Reshaping a nanobody against an archaeal leucine-responsive regulatory protein

The target was a leucine-responsive regulatory protein from Euryarchaeota, a member of a family of transcriptional regulators. The site lay on a mostly helical surface that combined nonpolar side chains with acidic and basic ones.

Target sequence: MDEIDDAILRELQKDGRMSMAELGSMLGIAPSTVFKRIEKLKNAGILERFTIVINQKCFEHTLVAFLNVRVHPDGKPEVEEFMRSLPSILELYEVLEPGDFFVKVRVQNISELKRSVLVPLSGLPGVRDIQTIISVRKVKEQT

The binder was a nanobody, a single antibody domain with three variable loops (CDR1, CDR2 and CDR3) supported by a framework. Its residues are numbered sequentially along the chain, without an antibody numbering scheme.

Starting nanobody sequence: QVQLQESGGGLVQAGGSLRLSCAASGNLEDLDIIGWYRQAPGKEREFVAAILRSGTSFYADSVKGRFTISRDNAKNTVYLQMNSLKPEDTAVYYCASIGYPYWGQGTQVTVSS

All structures and binding effects described here were computed, and none was measured. In the starting model, CDR1 and CDR2 met the target between Glu78 and Leu86, with CDR2 also reaching Leu124, while CDR3 touched the target's Pro87 and Pro120. The framework covered a second stretch of the target, from Lys114 to Pro125. Each variant was made from the working design, the best sequence found up to that point, and compared with it.

With the substitution Gly99Ile in CDR3, the complex was predicted to form less readily. The glycine had only grazed the target's Leu86, Pro87, Ser88 and Ser116, and the isoleucine variant could not be placed reliably on the target. Glycine takes up little room and permits backbone angles that other residues resist, so a branched side chain may have crowded the site or strained the loop.

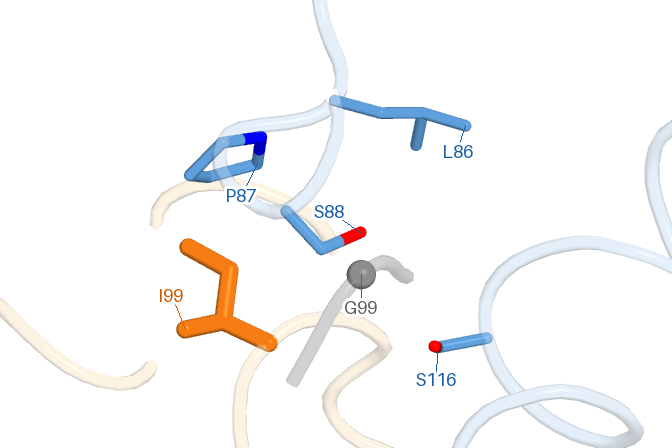
Gly99Ile beside the target's Leu86, Pro87, Ser88 and Ser116, with the old residue in gray, the new side chain in orange and the target's residues in blue. The close-ups each come from a single predicted structure, whose polar contacts are dashed; the text follows the consensus of the predictions, so the two can differ.

For Gly99Met, the direction of predicted binding was downward. Methionine is unbranched and more flexible than isoleucine, yet it too left the model without a dependable binding geometry. The shared result suggested that a large side chain of either shape was unwelcome here, and the working design kept its glycine.

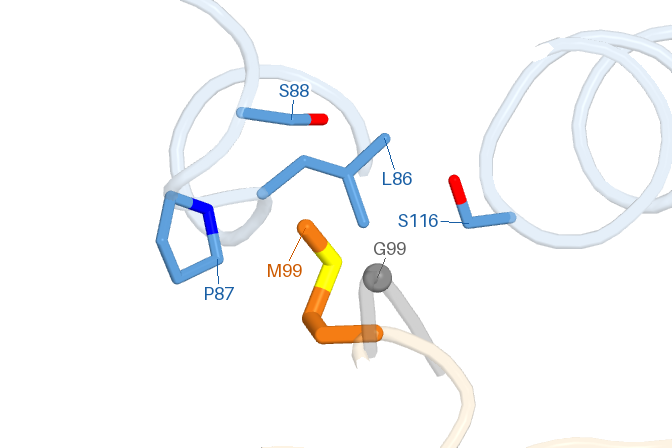
Gly99Met with the target's Leu86, Pro87, Ser88 and Ser116.

Introduced into the working design, Tyr100His produced no net change in predicted binding. The CDR3 tyrosine had rested against the target's Pro87, and histidine did the same. Flat aromatic rings often pack well on proline, and the smaller, more polar ring appeared sufficient. With no advantage to the exchange, tyrosine was retained.

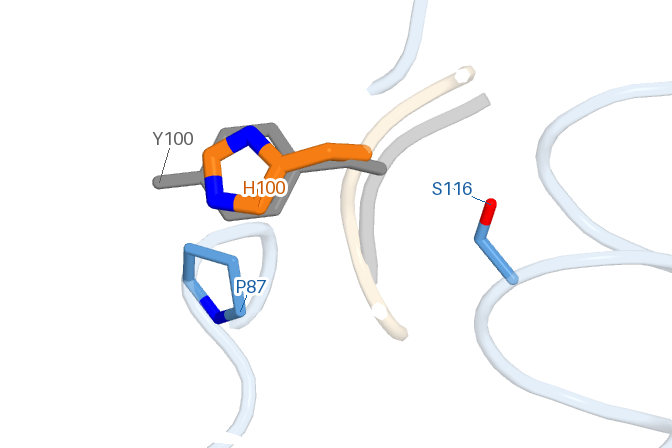
Tyr100His near the target's Pro87 and Ser116.

The CDR2 substitution Tyr59Gly pushed predicted binding downward. The tyrosine had made only glancing contact with the target's Gly123 and Pro125, but without it no convincing complex emerged. Such light contacts did not explain the loss. The ring may instead have supported the nanobody's own structure, and glycine could have loosened the backbone next to the binder's Phe58.

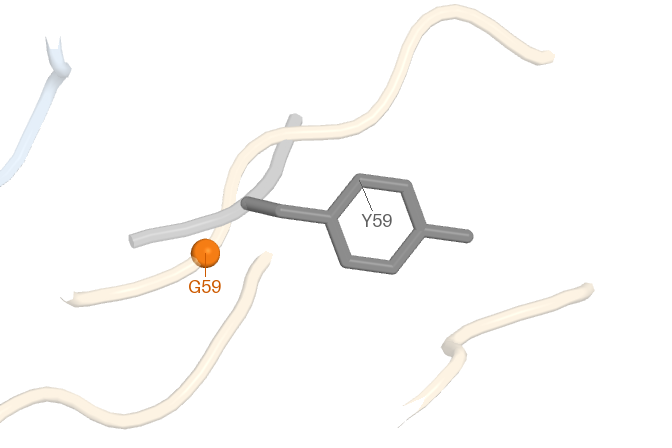
Tyr59Gly, with no target residue close enough to be drawn.

When the binder's Phe58 was replaced, in Phe58Leu, the modelled complex formed less readily. The phenylalanine had lain against the target's Glu78, Glu81, Phe82 and Leu124, whereas the leucine variant had no well-defined position on the target. Leucine is also hydrophobic, but it is smaller and lacks a flat face. A broad ring was probably needed to cover both the nonpolar residues and the carbon portions of the glutamates.

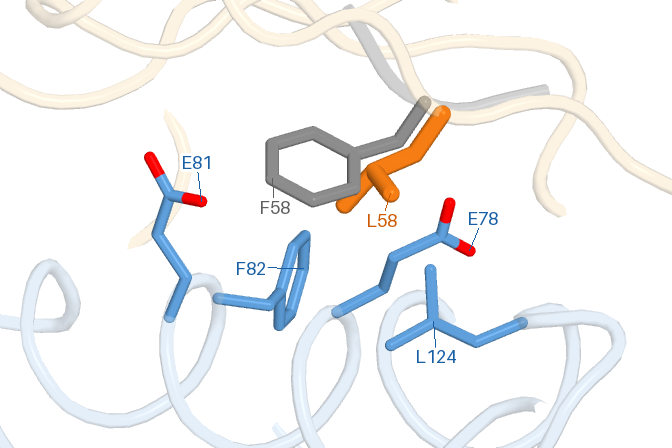
Phe58Leu among the target's Glu78, Glu81, Phe82 and Leu124.

The effect of Leu52Tyr, also in CDR2, was a fall in expected binding. Leucine had packed against the target's Glu81, and the variant's placement was too uncertain to assign new contacts. A long, rigid ring may have fitted poorly where the compact leucine met the helix. The working design remained the starting sequence.

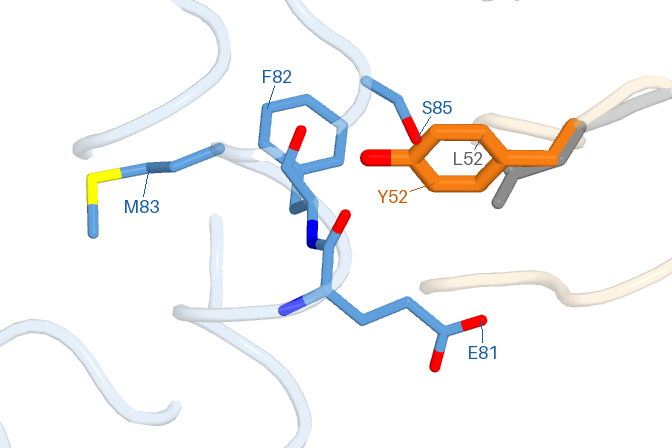
Leu52Tyr laid onto the earlier design's pose, near the target's Glu81, Phe82, Met83 and Ser85.

Placed in the working design, Tyr100Glu produced a loss in predicted binding. The ring that had covered the target's Pro87 was gone, and no trustworthy arrangement of the two proteins was found. Since histidine had been tolerated, polarity alone was an unlikely cause. More plausibly, a flexible, negatively charged side chain was a poor partner for the proline surface.

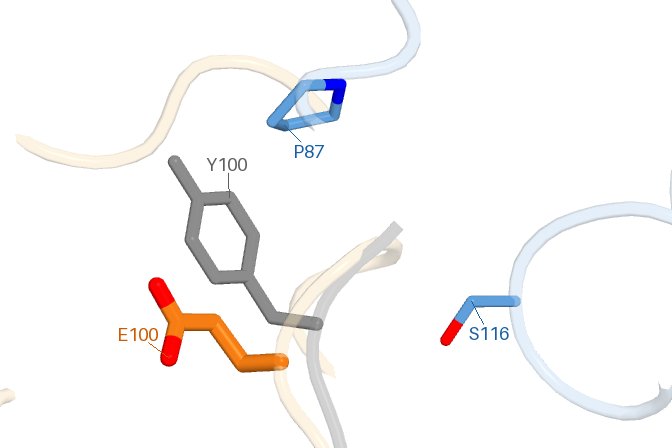
Tyr100Glu near the target's Pro87 and Ser116.

Tyr100Phe moved predicted binding in neither direction. Phenylalanine, which differs from tyrosine only in lacking the hydroxyl group, preserved the packing on the target's Pro87. Taken together, the variants at this position suggested that the aromatic ring mattered and the hydroxyl was dispensable. Tyr100 stayed in place.

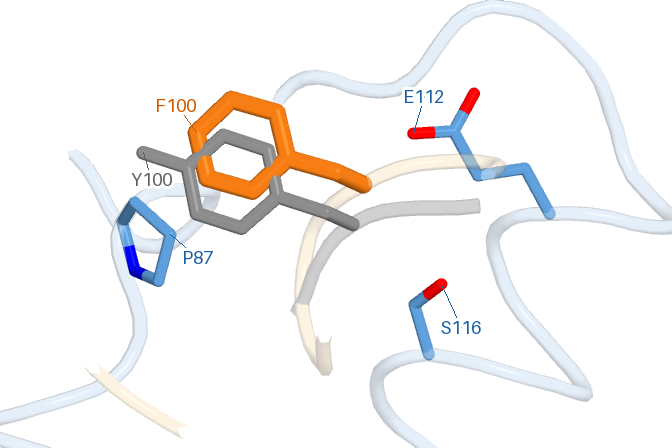
Tyr100Phe with the target's Pro87, Glu112 and Ser116.

Upon the CDR3 substitution Pro101Glu, the complex was predicted to form more readily. Proline had scarcely reached the target's Arg115. Glutamate formed a salt bridge with that arginine and a hydrogen bond with the target's Ser116. It also packed against the target's Glu112, bringing like charges close together, but the favorable interactions apparently outweighed the repulsion.

The change was felt elsewhere too, as the binder's Ile33 left the target's Ser85 and Leu86 and settled against Phe82. The predicted gain may therefore have included a small readjustment of the interface. This variant became the working design.

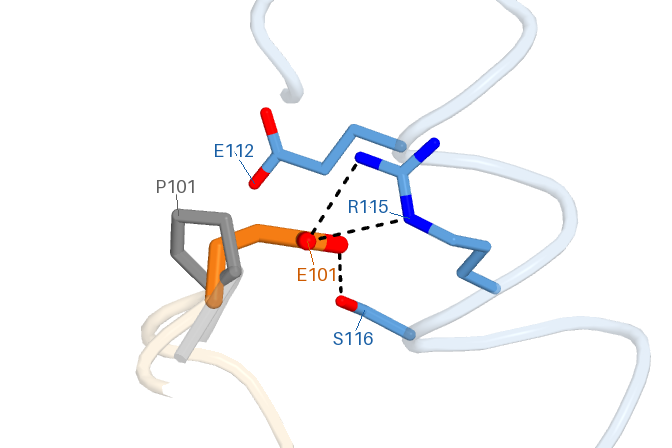
Pro101Glu with the target's Glu112, Arg115 and Ser116.

For Thr56Arg in CDR2, the computed change in binding was upward. Threonine had packed on the target's Glu81 and made a hydrogen bond to it. Arginine kept the packing and formed salt bridges with both Glu78 and Glu81. These acidic residues lie about one turn apart on the same helix, an arrangement well suited to a long side chain with a broad, positively charged tip. Arg56 was carried forward alongside Glu101.

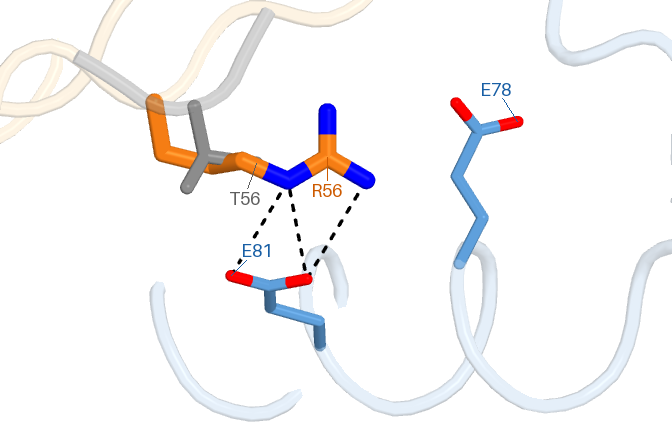
Thr56Arg with the target's Glu78 and Glu81.

Introduced into this updated working design, Leu52Tyr produced a large loss in predicted binding. The leucine now rested on the target's Ser85 instead of Glu81, but tyrosine again left the complex without a credible geometry. Neither the new charged interactions nor the altered surroundings had made the ring acceptable.

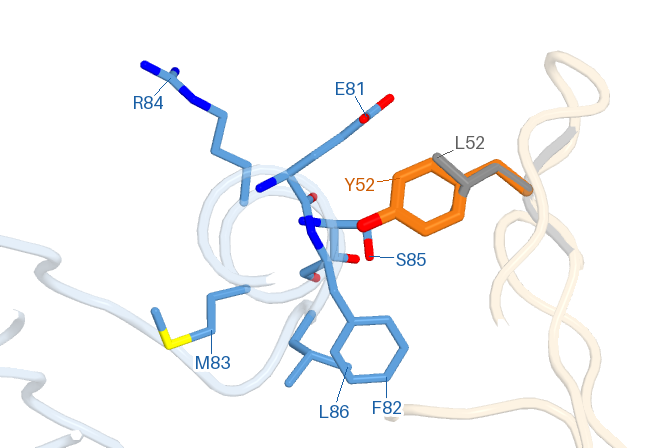
Leu52Tyr laid onto the earlier design's pose, beside the target's residues from Glu81 to Leu86.

Leu52Met drove predicted binding sharply downward. In place of leucine's contact with the target's Ser85, there was no binding mode that could be trusted. Methionine is close to leucine in volume and is also nonpolar, so bulk alone could not account for both replacements. The position seemed to favor the short, branched shape of leucine, which was kept.

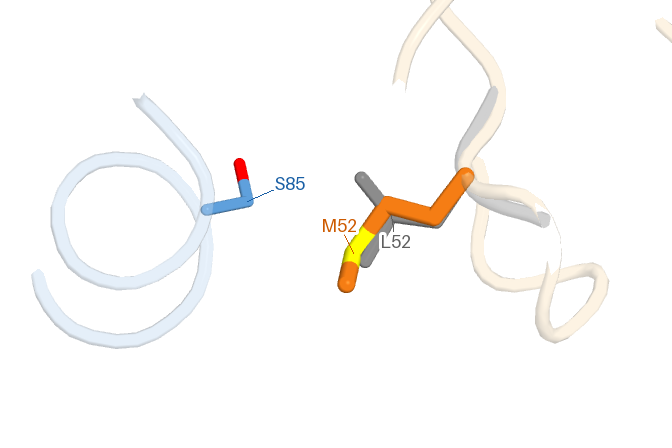
Leu52Met beside the target's Ser85.

After the substitution Glu101Ala, the complex was expected to form less readily. Alanine only brushed the target's Glu112, Arg115 and Ser116, and both the salt bridge and the hydrogen bond disappeared. The repulsion from Glu112 was removed as well, evidently without compensating. Because alanine also replaced the original proline, the result implied that the earlier gain depended on the glutamate side chain and was not simply due to removing proline.

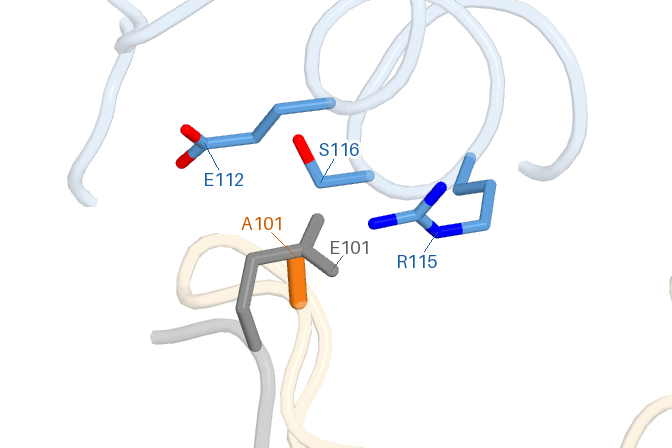
Glu101Ala with the target's Glu112, Arg115 and Ser116.

In the case of Ile33Leu in CDR1, predicted binding went up. Both side chains packed on the target's Phe82, so the contacts did not reveal why. Leucine is an isomer of isoleucine that branches one carbon farther from the backbone, and it may have met the aromatic ring more comfortably. Leu33 joined Arg56 and Glu101 in the working design.

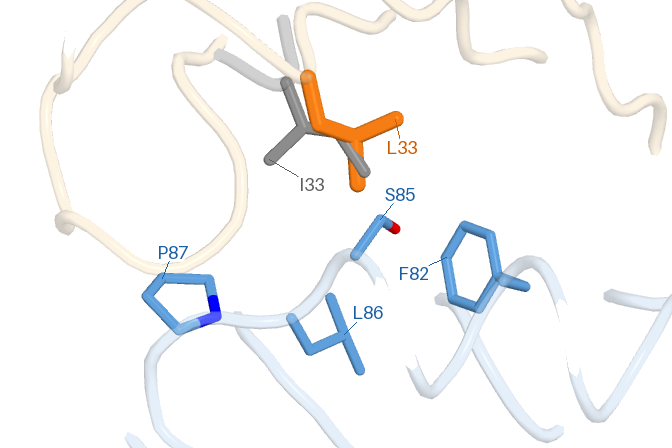
Ile33Leu near the target's Phe82, Ser85, Leu86 and Pro87.

Added to the working design, Leu28Pro left computed binding essentially unchanged. Neither residue at this CDR1 position made lasting contact with the target. Proline restricts the backbone, but the loop apparently accommodated it without consequence for the interface. The substitution was not adopted.

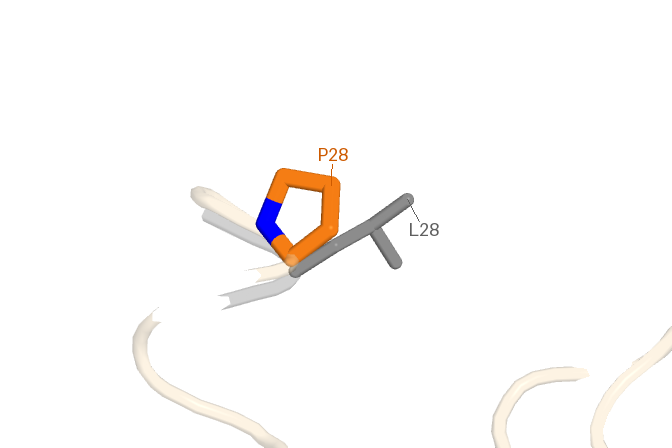
Leu28Pro, with no target residue near enough to be shown.

Ser57Thr in CDR2 shifted predicted binding neither up nor down. Serine and threonine each lay just at the edge of contact with the target's Glu78, and the added methyl group found no new partner. Although it sat between Arg56 and Phe58, this position seemed to contribute little directly, and serine was retained.

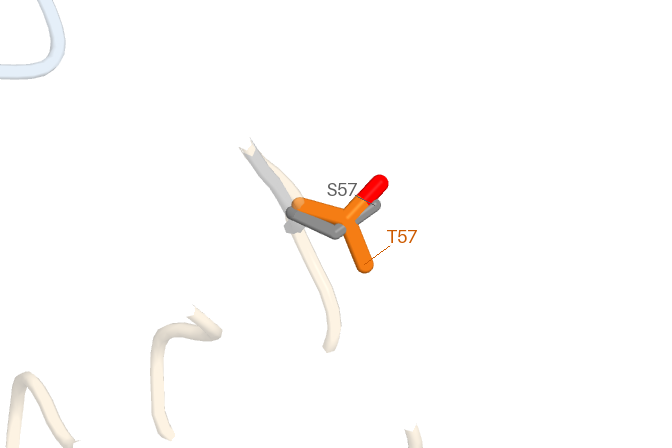
Ser57Thr, with no target residue within drawing range.

With Glu101Asp, the modelled complex formed about as readily as before. Aspartate is shorter by one methylene group, yet it kept the salt bridge to the target's Arg115, the hydrogen bond to Ser116 and the close approach to Glu112. The carboxylate thus appeared more important than the exact length of the side chain. The working design kept glutamate.

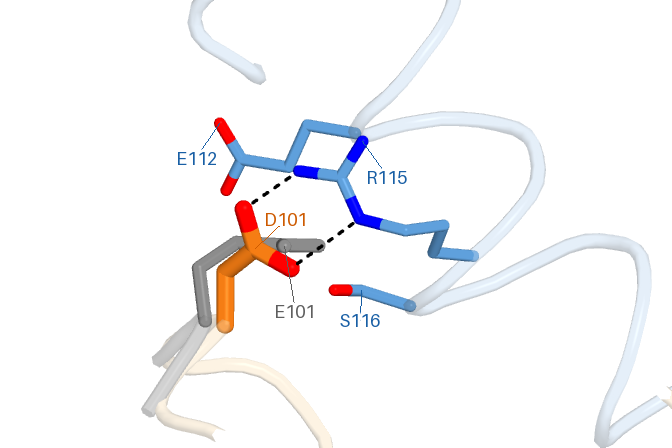
Glu101Asp with the target's Glu112, Arg115 and Ser116.

For Glu101Pro, which restored the original residue, the predicted direction of binding was downward. Proline made only faint contact with the target's Glu112 and Ser116 and offered no charge to Arg115. The binder's Ile98 regained packing on the target's Pro120, but this did not offset the loss. An acidic residue at position 101 therefore still appeared valuable with Leu33 and Arg56 present.

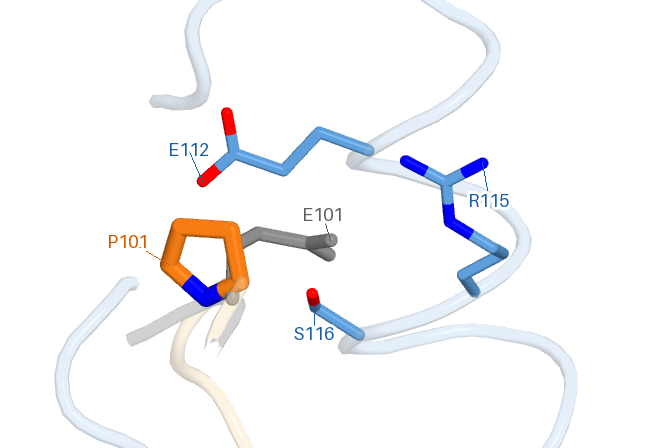
Glu101Pro with the target's Glu112, Arg115 and Ser116.

The best design overall carried Ile33Leu, Thr56Arg and Pro101Glu. It was predicted to bind far better than the starting nanobody, although its modelled interface was only moderately certain.

Final nanobody sequence: QVQLQESGGGLVQAGGSLRLSCAASGNLEDLDLIGWYRQAPGKEREFVAAILRSGRSFYADSVKGRFTISRDNAKNTVYLQMNSLKPEDTAVYYCASIGYEYWGQGTQVTVSS

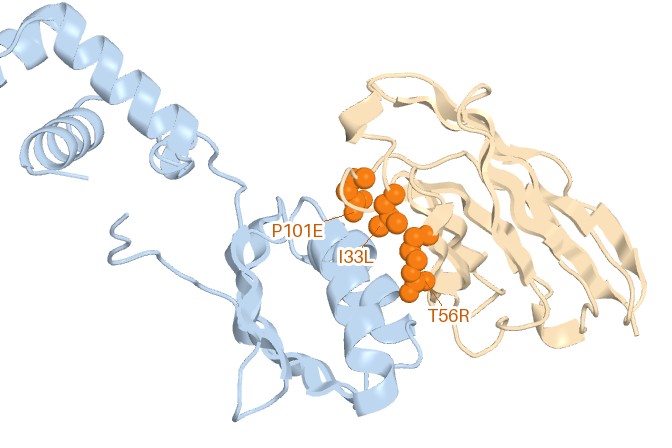
The whole final complex, with the target in pale blue, the binder in pale orange and the side chains that differ from the start as orange spheres.

In sum, the predictions favored a closely fitted nonpolar center flanked by complementary charges. At the center, the binder's aromatic Phe58 covered the target's Phe82, Leu124 and neighboring glutamates, while leucines at binder positions 33 and 52 met Phe82 and Ser85, respectively. On one flank, arginine at position 56 paired with the target's Glu78 and Glu81. On the other, glutamate or aspartate at position 101 engaged the target's Arg115 and Ser116. Position 100 called for an aromatic ring against the target's Pro87, with tyrosine, phenylalanine and histidine serving about equally.

The framework completed the modelled interface. The binder's Tyr37 and Phe47 packed on the target's Val119 and Pro120, with Tyr37 also hydrogen bonding to the backbone of Arg115 and Phe47 reaching Gly123. The binder's Trp103 lay on Arg115 and its Asp61 on Pro125. These framework positions were not varied, so their preferences remained untested.

The predictions argued against large side chains in place of the binder's Gly99, tyrosine or methionine at position 52, leucine at 58, glycine at 59, glutamate at 100 and loss of the acid at 101. They favored preserving the shapes that already fitted and adding charge where an oppositely charged target residue lay within reach.